# A Minibinder Against Topology Modulation Protein: A Worked Example

Lys15 of the target belongs to a glycine-rich loop of the kind that commonly grips phosphate groups, and it marks the middle of the site studied here. The target is topology modulation protein from Staphylococcus, and the binder is a 71-residue minibinder. The structures and effects below are all computed by a prediction model, not measured, and real binding may differ.

Target sequence: MYQRIVIVGTPGSGKSTLAERIGERLHIPVTHLDQFAWEDGELMAPHILEQRIVNLVKNEKWICDGTYSETLELRIKNADLLIWLTDSRWKCILRVLYRYVKSKFSPQIGHNPDIISLDFLIYIWNYNKKFEALINECYAPYRSNCQLWIR

Starting binder sequence: QLSGELSPEFPQNFDLRVGRASKKYSDEDTMIFAQAAYDIAKENPDLSNSEIDKRAIEKVEEAKAEREANQ

Computed backbone of the complex, before any changes:
């Protein structure tokens, strides 16, 4: 049924694992953007990566996992399914908050109190909030042709 | 006061850069990478993202070595 699938979520959300499982089950090729975007250890120029993604989405069947905002609309407009892994974002934030709180209330244990900064928590929260808005904006025009699964 | 504002370049491709780290590292170490990259960028606003990420990887490897030594 579904043939062209976009999977988005935070790093560590399991999006690559999910992409491989779906690709194996449906016999659809998988492209991982966080590998596809790099050549010889360097990140491709934006216009080169965009061109490679244009060529990818012309295929009849594809799965592309990756959150790269610059090409998100291009991928969604050519997809029939968007899978958005939101729970992993909350897990990452909660993990960071837990470590911060633990370090603050356990000074006698002698662990690393400055591994996680409040400035970084605020930065990541705002970054994720901006990204959520972007996903919703990119998806809205294509809801008639692309189904959304929030997990 | 000594902390500068992030370069407008730092957020570019941040998701791809953290994503690459997440293939190499555990979830905990991936967050250490992201935290370190953010901190290095704030302290060194003229560094390229490539150099920032190289130094962030060094911080992750230090943290891993400390954990292994303290087991």
């Amino acid at each position: 049924m579904y043939q062209r699938i976009v999977i988005v979520g935070t790093p560590g959300s399991g999006k690559s694992t999910l992409a491989e499982r779906i690709g194996e089950r449906l016999h659809i090729p998988v492209t991982h953007l966080d590998q596809f975007a790099w050549e010889d250890g360097e990140l491709m120029a934006p216009h080169i990566l965009e061109q490679r993604i244009v060529n990818l989405v012309k295929n009849e069947k594809w799965i592309c996992d990756g959150t790269y905002s610059e090409t998100l609309e291009l991928r969604i407009k050519n997809a029939d399914l968007l899978i958005w892994l939101t729970d992993s974002r909350w897990k990452c934030i909660l993990r960071v908050l837990y470590r911060y709180v633990k370090s603050k209330f356990s000074p006698q244990i002698g662990h690393n109190p400055d591994i996680i900064s409040l400035d970084f928590l605020i930065y990541i929260w705002n970054y994720n909030k901006k990204f959520e808005a972007l996903i919703n904006e990119c998806y809205a025009p294509y809801r008639s042709n692309c189904q959304l699964w929030i997990r | 006061q000594l902390s500068g504002e992030l370069s407008p370049e730092f957020p570019q491709n941040f998701d791809l850069r953290v994503g690459r780290a997440s293939k190499k590292y555990s979830d905990e170490d991936t967050m250490i990478f992201a935290q370190a990259a953010y901190d290095i960028a704030k302290e060194n606003p003229d560094l390229s993202n490539s150099e920032i990420d190289k130094r962030a990887i060094e911080k992750v490897e230090e943290a891993k070595a400390e954990r292994e030594a303290n087991q």

Binder helix 1 lies along the site. Its Leu16 rests among the target's Leu33, Ala37 and Tyr68, while its Lys23 reaches Ser16 and Asp34. Helix 2 covers Phe120 and Asp119 of the target. Each design below is compared with the reference, the best design so far, which at the outset is the starting binder.

## 1. Phe14Tyr + Arg20Gln

In this binder, Phe14Tyr + Arg20Gln is predicted to reduce binding by a wide margin, so the reference is unchanged. Both residues sit on helix 1. In the reference, Phe14 lies against the target's Tyr127, while Arg20 covers Trp38 and its side chain hydrogen-bonds to the backbone of Gly41. With both mutations, the model finds no placement it trusts. Perhaps tyrosine's added hydroxyl suits the largely nonpolar surroundings poorly, but the pair cannot show which mutation matters.

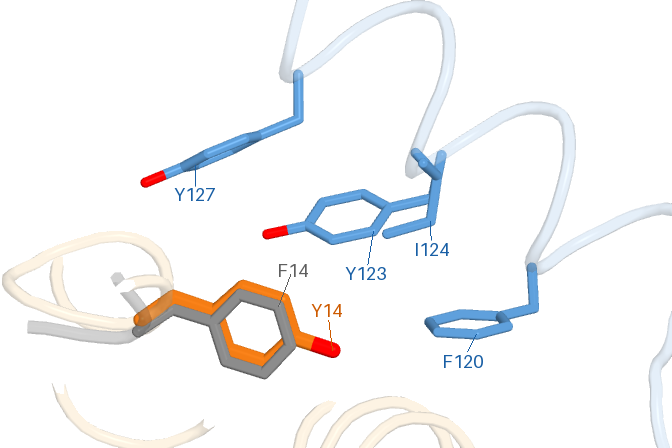
Close-up of Phe14Tyr beside the target's Phe120, Tyr123, Ile124 and Tyr127, with the old side chain gray, the new one orange and the target's residues blue. Only one of the repeated predictions is pictured each time, with dashes for its possible hydrogen bonds; the text follows the consensus of the predictions, so the two can differ.

## 2. Ala21Val

Note on Ala21Val: predicted binding goes down, and the reference stays. Ala21, on helix 1, has no lasting contact with the target, so no interaction is obviously forfeited. The valine variant yields no reliable pose from which to read new contacts. The contacts therefore do not explain this result.

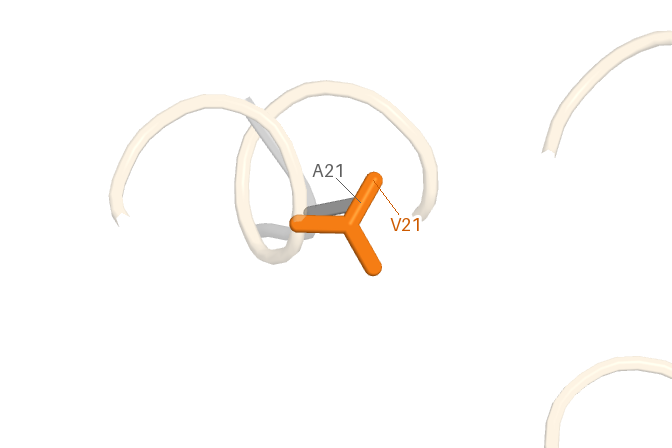
Close-up of Ala21Val, where no target residue is close enough to be drawn.

## 3. Leu6Trp

With Leu6Trp, binding to the target drops, per the model, and the mutation is not kept. Leu6 lies in the loop before helix 1 and rests on the target's Tyr123. Tryptophan is also largely nonpolar, but much bulkier. Its size may be the difficulty, although the model offers no dependable position for it and the contacts cannot confirm this.

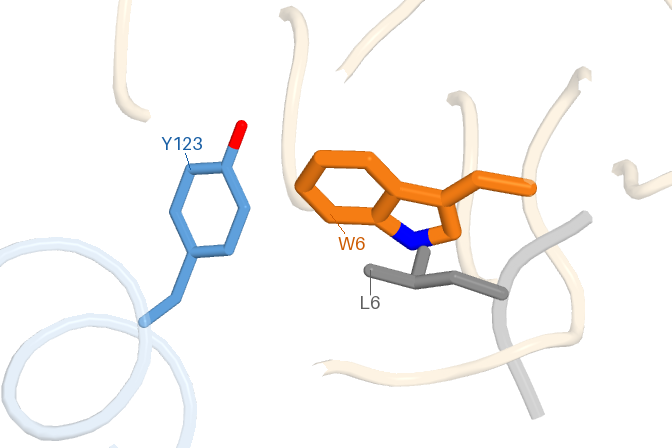
Close-up of Leu6Trp beside the target's Tyr123.

## 4. Leu6Glu + Ser22Glu + Asp27Arg

Predicted binding of this binder to the target, given Leu6Glu + Ser22Glu + Asp27Arg, falls, and the reference remains the starting binder. Leu6 touches the target's Tyr123. Ser22, on helix 1, only grazes Pro11, Gly12 and Asp34, and Asp27, on helix 2, sits against Arg95. The variant has no trustworthy pose. One plausible reason is charge: Glu22 would approach the target's Asp34, and Arg27 would approach Arg95, like facing like. The mutations come together, so their separate effects are unknown.

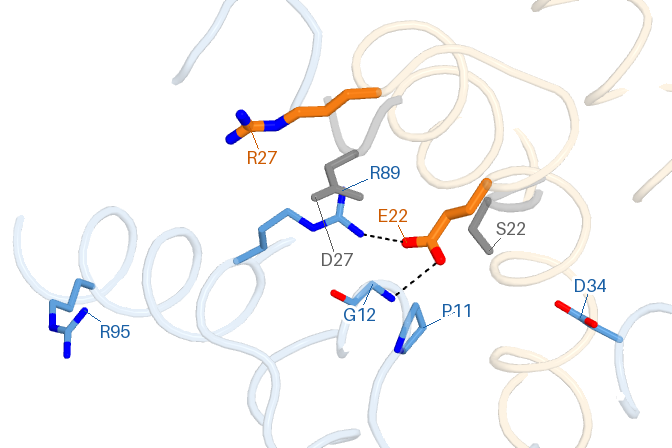
Close-up of Ser22Glu and Asp27Arg beside the target's Pro11, Gly12, Asp34, Arg89 and Arg95.

## 5. Gly19Ala + Ala34Tyr

The sequence containing Gly19Ala + Ala34Tyr is predicted to bind the target more loosely, and it is set aside. Gly19, on helix 1, lightly meets the target's Pro11 and Asp34. Ala34, on helix 2, sits against Phe120. No new contacts can be read with confidence. Tyrosine is far larger than alanine and may crowd this spot, but the glycine change could contribute too.

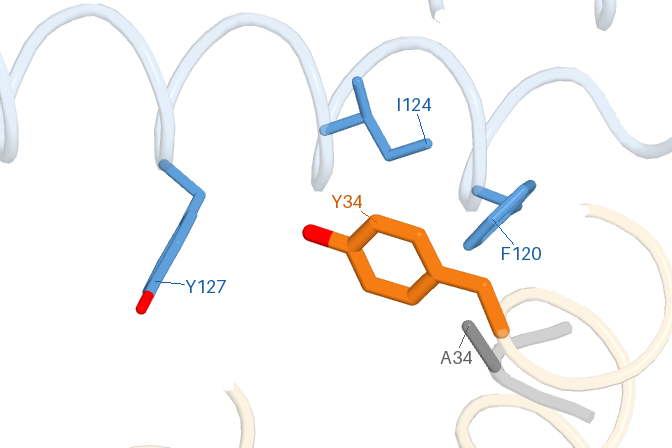
Close-up of Ala34Tyr beside the target's Phe120, Ile124 and Tyr127.

## 6. Pro11Val

The Pro11Val variant is predicted to engage the target more strongly than the reference does, and it becomes the new reference. The binder's Pro11, on helix 1, merely brushes the target's Tyr123 and Tyr127, whereas Val11 settles firmly on Tyr127. Nearby, Gln12 gains a hydrogen bond to Glu70 and Phe14 now reaches Ile124. In exchange, Phe10 loses its packing on Tyr123, Asn13 on Tyr68 and Arg17 on Trp38. The likely benefit is a better nonpolar match to Tyr127.

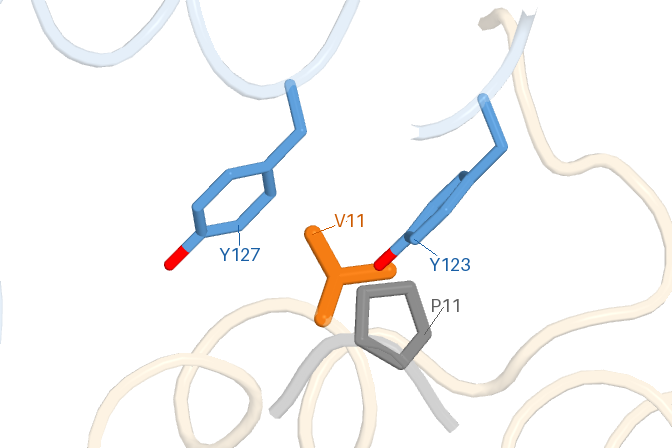
Close-up of Pro11Val beside the target's Tyr123 and Tyr127.

## 7. Phe14Trp

In this binder, Phe14Trp is predicted to boost binding, and it is carried forward. Phe14 already lies among the target's Phe120, Tyr123, Ile124 and Tyr127, and Trp14 keeps all of these neighbors. Elsewhere, Lys23 gains packing on Asp34 while Met31 loses its contact with Phe120. Since the neighbors are unchanged, the gain may come from tryptophan's larger aromatic surface.

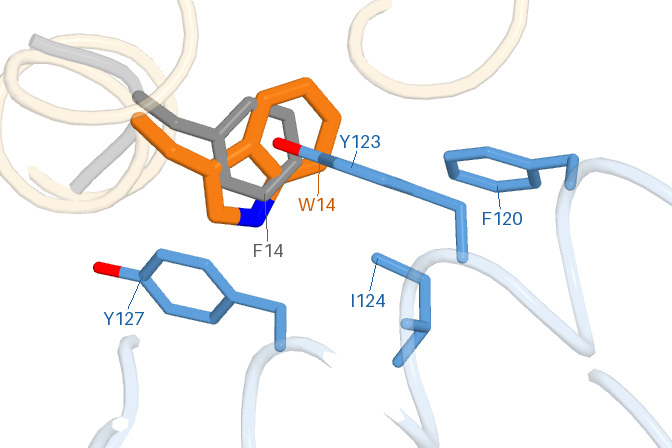
Close-up of Phe14Trp beside the target's Phe120, Tyr123, Ile124 and Tyr127.

## 8. Lys23Arg + Tyr38Phe

Note on Lys23Arg + Tyr38Phe: predicted binding goes up, and both mutations enter the reference. On helix 1, Lys23 hydrogen-bonds to the target's Ser16 and forms a salt bridge with Asp34. Arg23 keeps both interactions, adds a hydrogen bond to His32 and also lies against His32 and Gln35. On helix 2, Phe38 gives up Tyr38's hydrogen bond to Asp119 but still packs against Asp119, Phe120 and Tyr123.

Other contacts shift as well. Leu16 reaches Leu43, Arg20 bonds to the backbone of Gly41 and Met31 returns to Phe120, while Ser50 no longer packs against Glu42. Arginine's larger charged group may account for the added contacts at position 23, but the mutations are not tested apart.

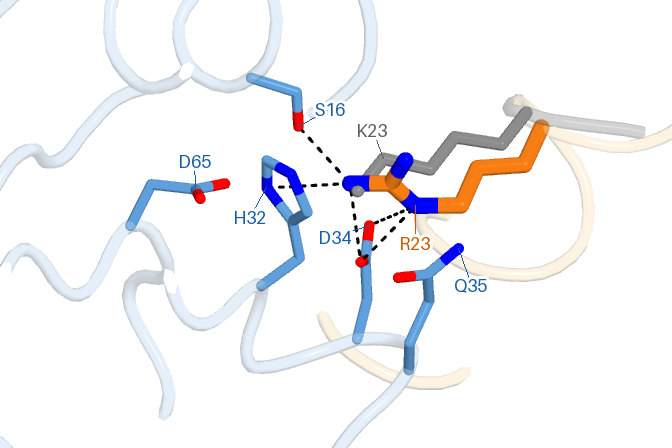
Close-up of Lys23Arg beside the target's Ser16, His32, Asp34, Gln35 and Asp65.

## 9. Glu66Asp

With Glu66Asp, binding to the target holds about steady, per the model, and the reference is kept as it was. Glu66, on helix 3, makes no lasting contact with the target. Asp66 comes just close enough to graze His111, and Ile32 of the binder gains packing on Arg99. The mutation preserves the negative charge at a position that contributes little contact, which fits the small effect.

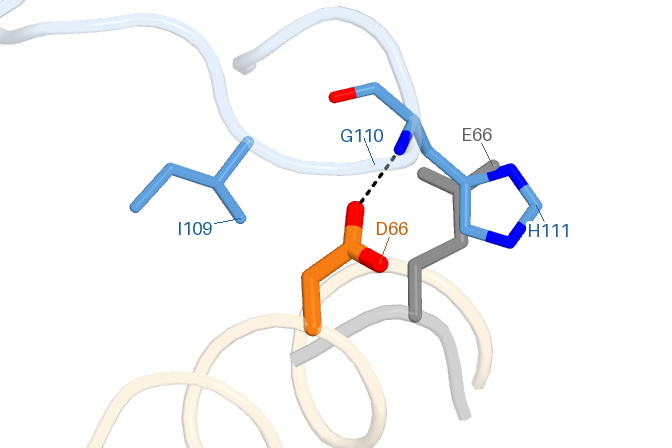
Close-up of Glu66Asp beside the target's Ile109, Gly110 and His111.

## 10. Val11Tyr + Arg20Phe

Predicted binding of this binder to the target, given Val11Tyr + Arg20Phe, falls sharply, and the reference stands. Val11 rests on the target's Tyr127. Arg20 covers Trp38, and its side chain hydrogen-bonds to the backbone of Gly41. No credible pose emerges for the pair. Phenylalanine could still meet Trp38 but cannot replace the hydrogen bond, a possible part of the loss; Val11Tyr may matter as much.

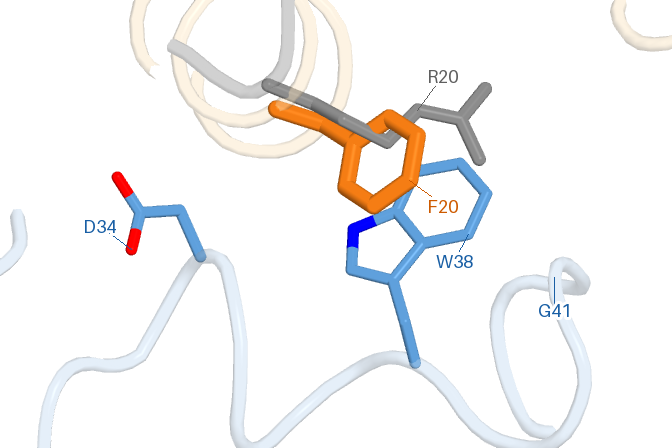
Close-up of Arg20Phe beside the target's Asp34, Trp38 and Gly41.

## 11. Phe10Met

The sequence containing Phe10Met is predicted to bind the target much more loosely, and it is not adopted. Phe10, on helix 1, touches the target's Tyr123 only lightly, and Met10 has no lasting contact at all. Losing an aromatic neighbor for Tyr123 may hurt, but so slight a contact does not account for so large a drop.

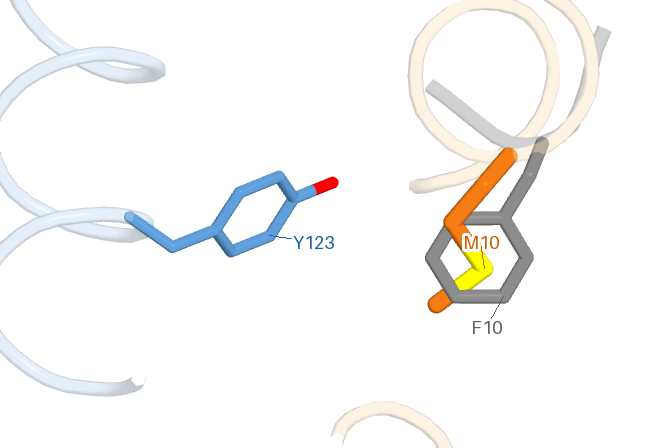
Close-up of Phe10Met beside the target's Tyr123.

## 12. Leu2Val + Arg17Lys + Gln35Glu

The Leu2Val + Arg17Lys + Gln35Glu variant is predicted to engage the target far less strongly than the reference does, so nothing is carried forward. Leu2, in the leading loop, lies on the target's Tyr123, and Arg17 skims Trp38. Gln35, on helix 2, is more deeply involved: its side chain hydrogen-bonds to the backbone of Ile115 and Ser117 and to the side chain of Ser117, and it packs against Ile115 and Phe120. The variant's own pose is too uncertain to interpret. Glutamate's negative charge may disturb that hydrogen bonding, though the other mutations could share the blame.

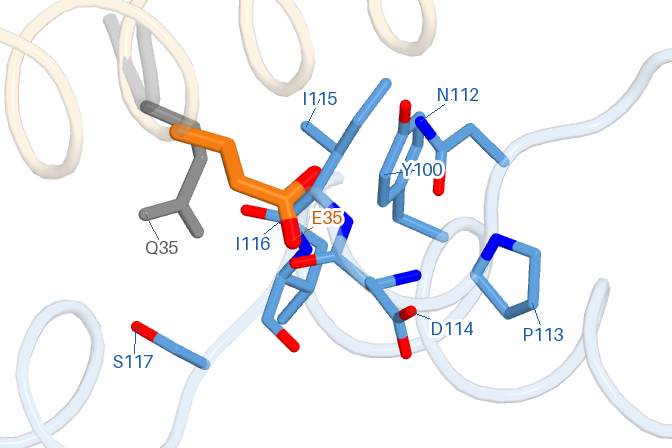
Close-up of Gln35Glu, laid onto the earlier design's pose, beside the target's Tyr100, Asn112, Pro113, Asp114, Ile115, Ile116 and Ser117.

## 13. Leu16Lys + Gln35Ser

In this binder, Leu16Lys + Gln35Ser is predicted to reduce binding by a large amount, and the reference does not change. Leu16, on helix 1, nestles among the target's Leu33, Ala37, Leu43 and Tyr68. Gln35 holds Ile115 and Ser117 as before. The model commits to no placement for the variant. A charged lysine is probably a poor match for Leu16's mostly nonpolar surroundings, but shortening Gln35 may also cost binding.

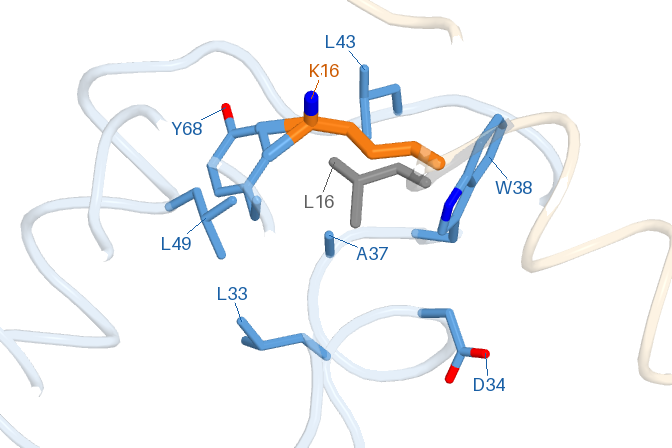
Close-up of Leu16Lys beside the target's Leu33, Asp34, Ala37, Trp38, Leu43, Leu49 and Tyr68.

## 14. Glu28Arg + Glu43Ala + Ser50Lys

Note on Glu28Arg + Glu43Ala + Ser50Lys: predicted binding goes up, and all three mutations join the reference. Glu28, on helix 2, has no lasting target contact, while Arg28 forms a salt bridge with the target's Asp114 and lies against Arg99. On helix 3, Ser50's hydrogen bond to Glu42 gives way to a salt bridge from Lys50. Position 43, on helix 2, lacks steady contact before and after. Ile32 and Ala63 also gain packing on Pro113. Opposite charges meeting at Asp114 and Glu42 offer a likely reason, though the share of each mutation is unresolved.

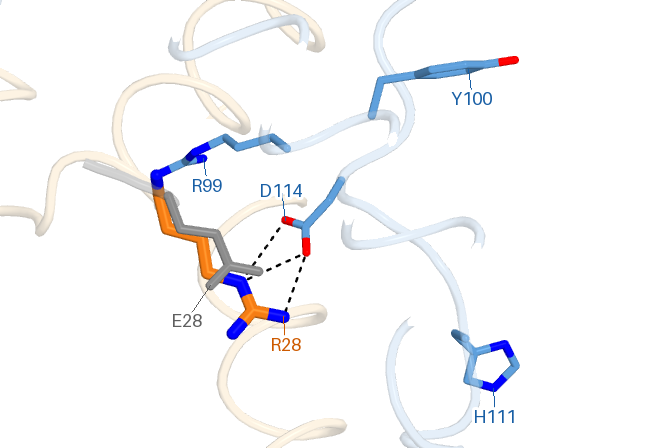
Close-up of Glu28Arg beside the target's Arg99, Tyr100, His111 and Asp114.

## 15. Gln12Tyr + Asp27Glu

With Gln12Tyr + Asp27Glu, binding to the target drops, per the model, and the pair is left out. Gln12, on helix 1, hydrogen-bonds to the target's Glu70 and packs against it; Tyr12 only skims Tyr68. Asp27, on helix 2, offers a hydrogen bond from its backbone to Arg99, which is absent with Glu27. Leu16 gains contact with Asp34. The lost polar contacts probably outweigh that gain, but the two mutations cannot be separated.

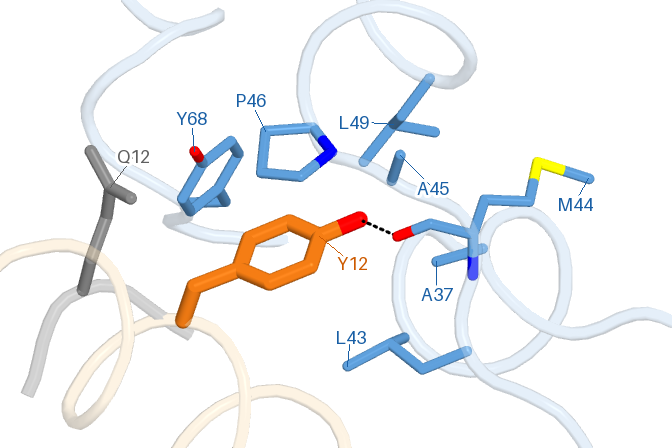
Close-up of Gln12Tyr beside the target's Ala37, Leu43, Met44, Ala45, Pro46, Leu49 and Tyr68.

## 16. Arg17Leu

Predicted binding of this binder to the target, given Arg17Leu, stays about level, and the reference keeps Arg17. Arg17, on helix 1, covers the target's Trp38. Leu17 does the same and adds Leu43, while Asp53 of the binder also reaches Trp38. Against this, Arg20 loses its hydrogen bond to the backbone of Gly41. These gains and losses may roughly cancel.

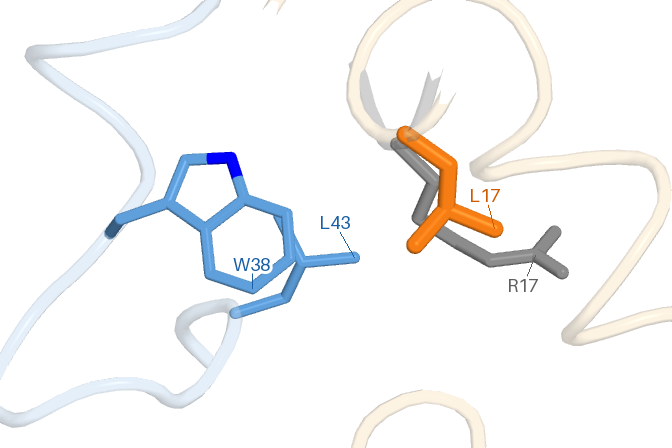
Close-up of Arg17Leu beside the target's Trp38 and Leu43.

## The Resulting Binder

The best design overall is the reference from design 14. It combines Pro11Val, Phe14Trp, Lys23Arg, Tyr38Phe, Glu28Arg, Glu43Ala and Ser50Lys, and it is predicted to bind far better than the starting binder, with a confidently modelled interface.

Final binder sequence: QLSGELSPEFVQNWDLRVGRASRKYSDRDTMIFAQAAFDIAKANPDLSNKEIDKRAIEKVEEAKAEREANQ

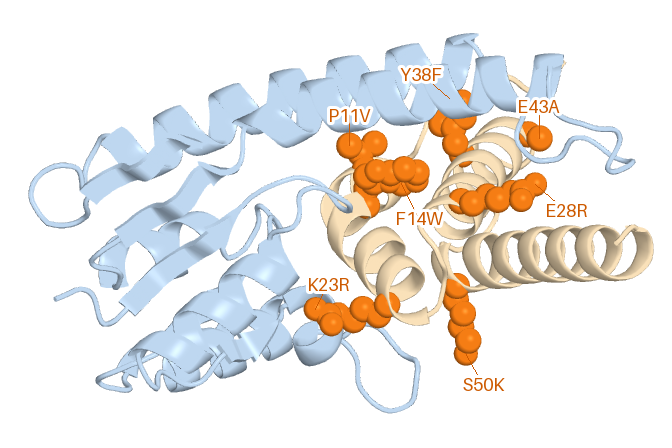
The whole final complex, with the target pale blue, the binder pale orange and the side chains that differ from the start shown as orange spheres.

## What This Target Wants From a Binder

The predictions favor a nonpolar stripe on helix 1. Valine at position 11 suits Tyr127, and a broad aromatic at 14 suits the patch formed by Phe120, Tyr123, Ile124 and Tyr127; tryptophan does better there than phenylalanine. Phenylalanine at 10 is worth keeping, though its contacts do not say why. Leucine at 16 fits its pocket, and leucine at 6 is preferred to tryptophan.

Around this stripe, the predictions favor charge that complements the target: arginine at 23 for Asp34, arginine at 28 for Asp114 and lysine at 50 for Glu42. These last two arrive together, and arginine at 23 arrives with phenylalanine at 38, so their individual worth remains open. Glutamine at 35 and arginine at 20 make hydrogen bonds worth preserving, yet every change to them is tested in company. Positions 17 and 66 tolerate the single substitutions tried.

The patterns to avoid, with the same caution about combined mutations, are charge in the nonpolar stripe, like charges brought together and bulk added at 34. Even Ala21, which has no steady contact, is best left alone.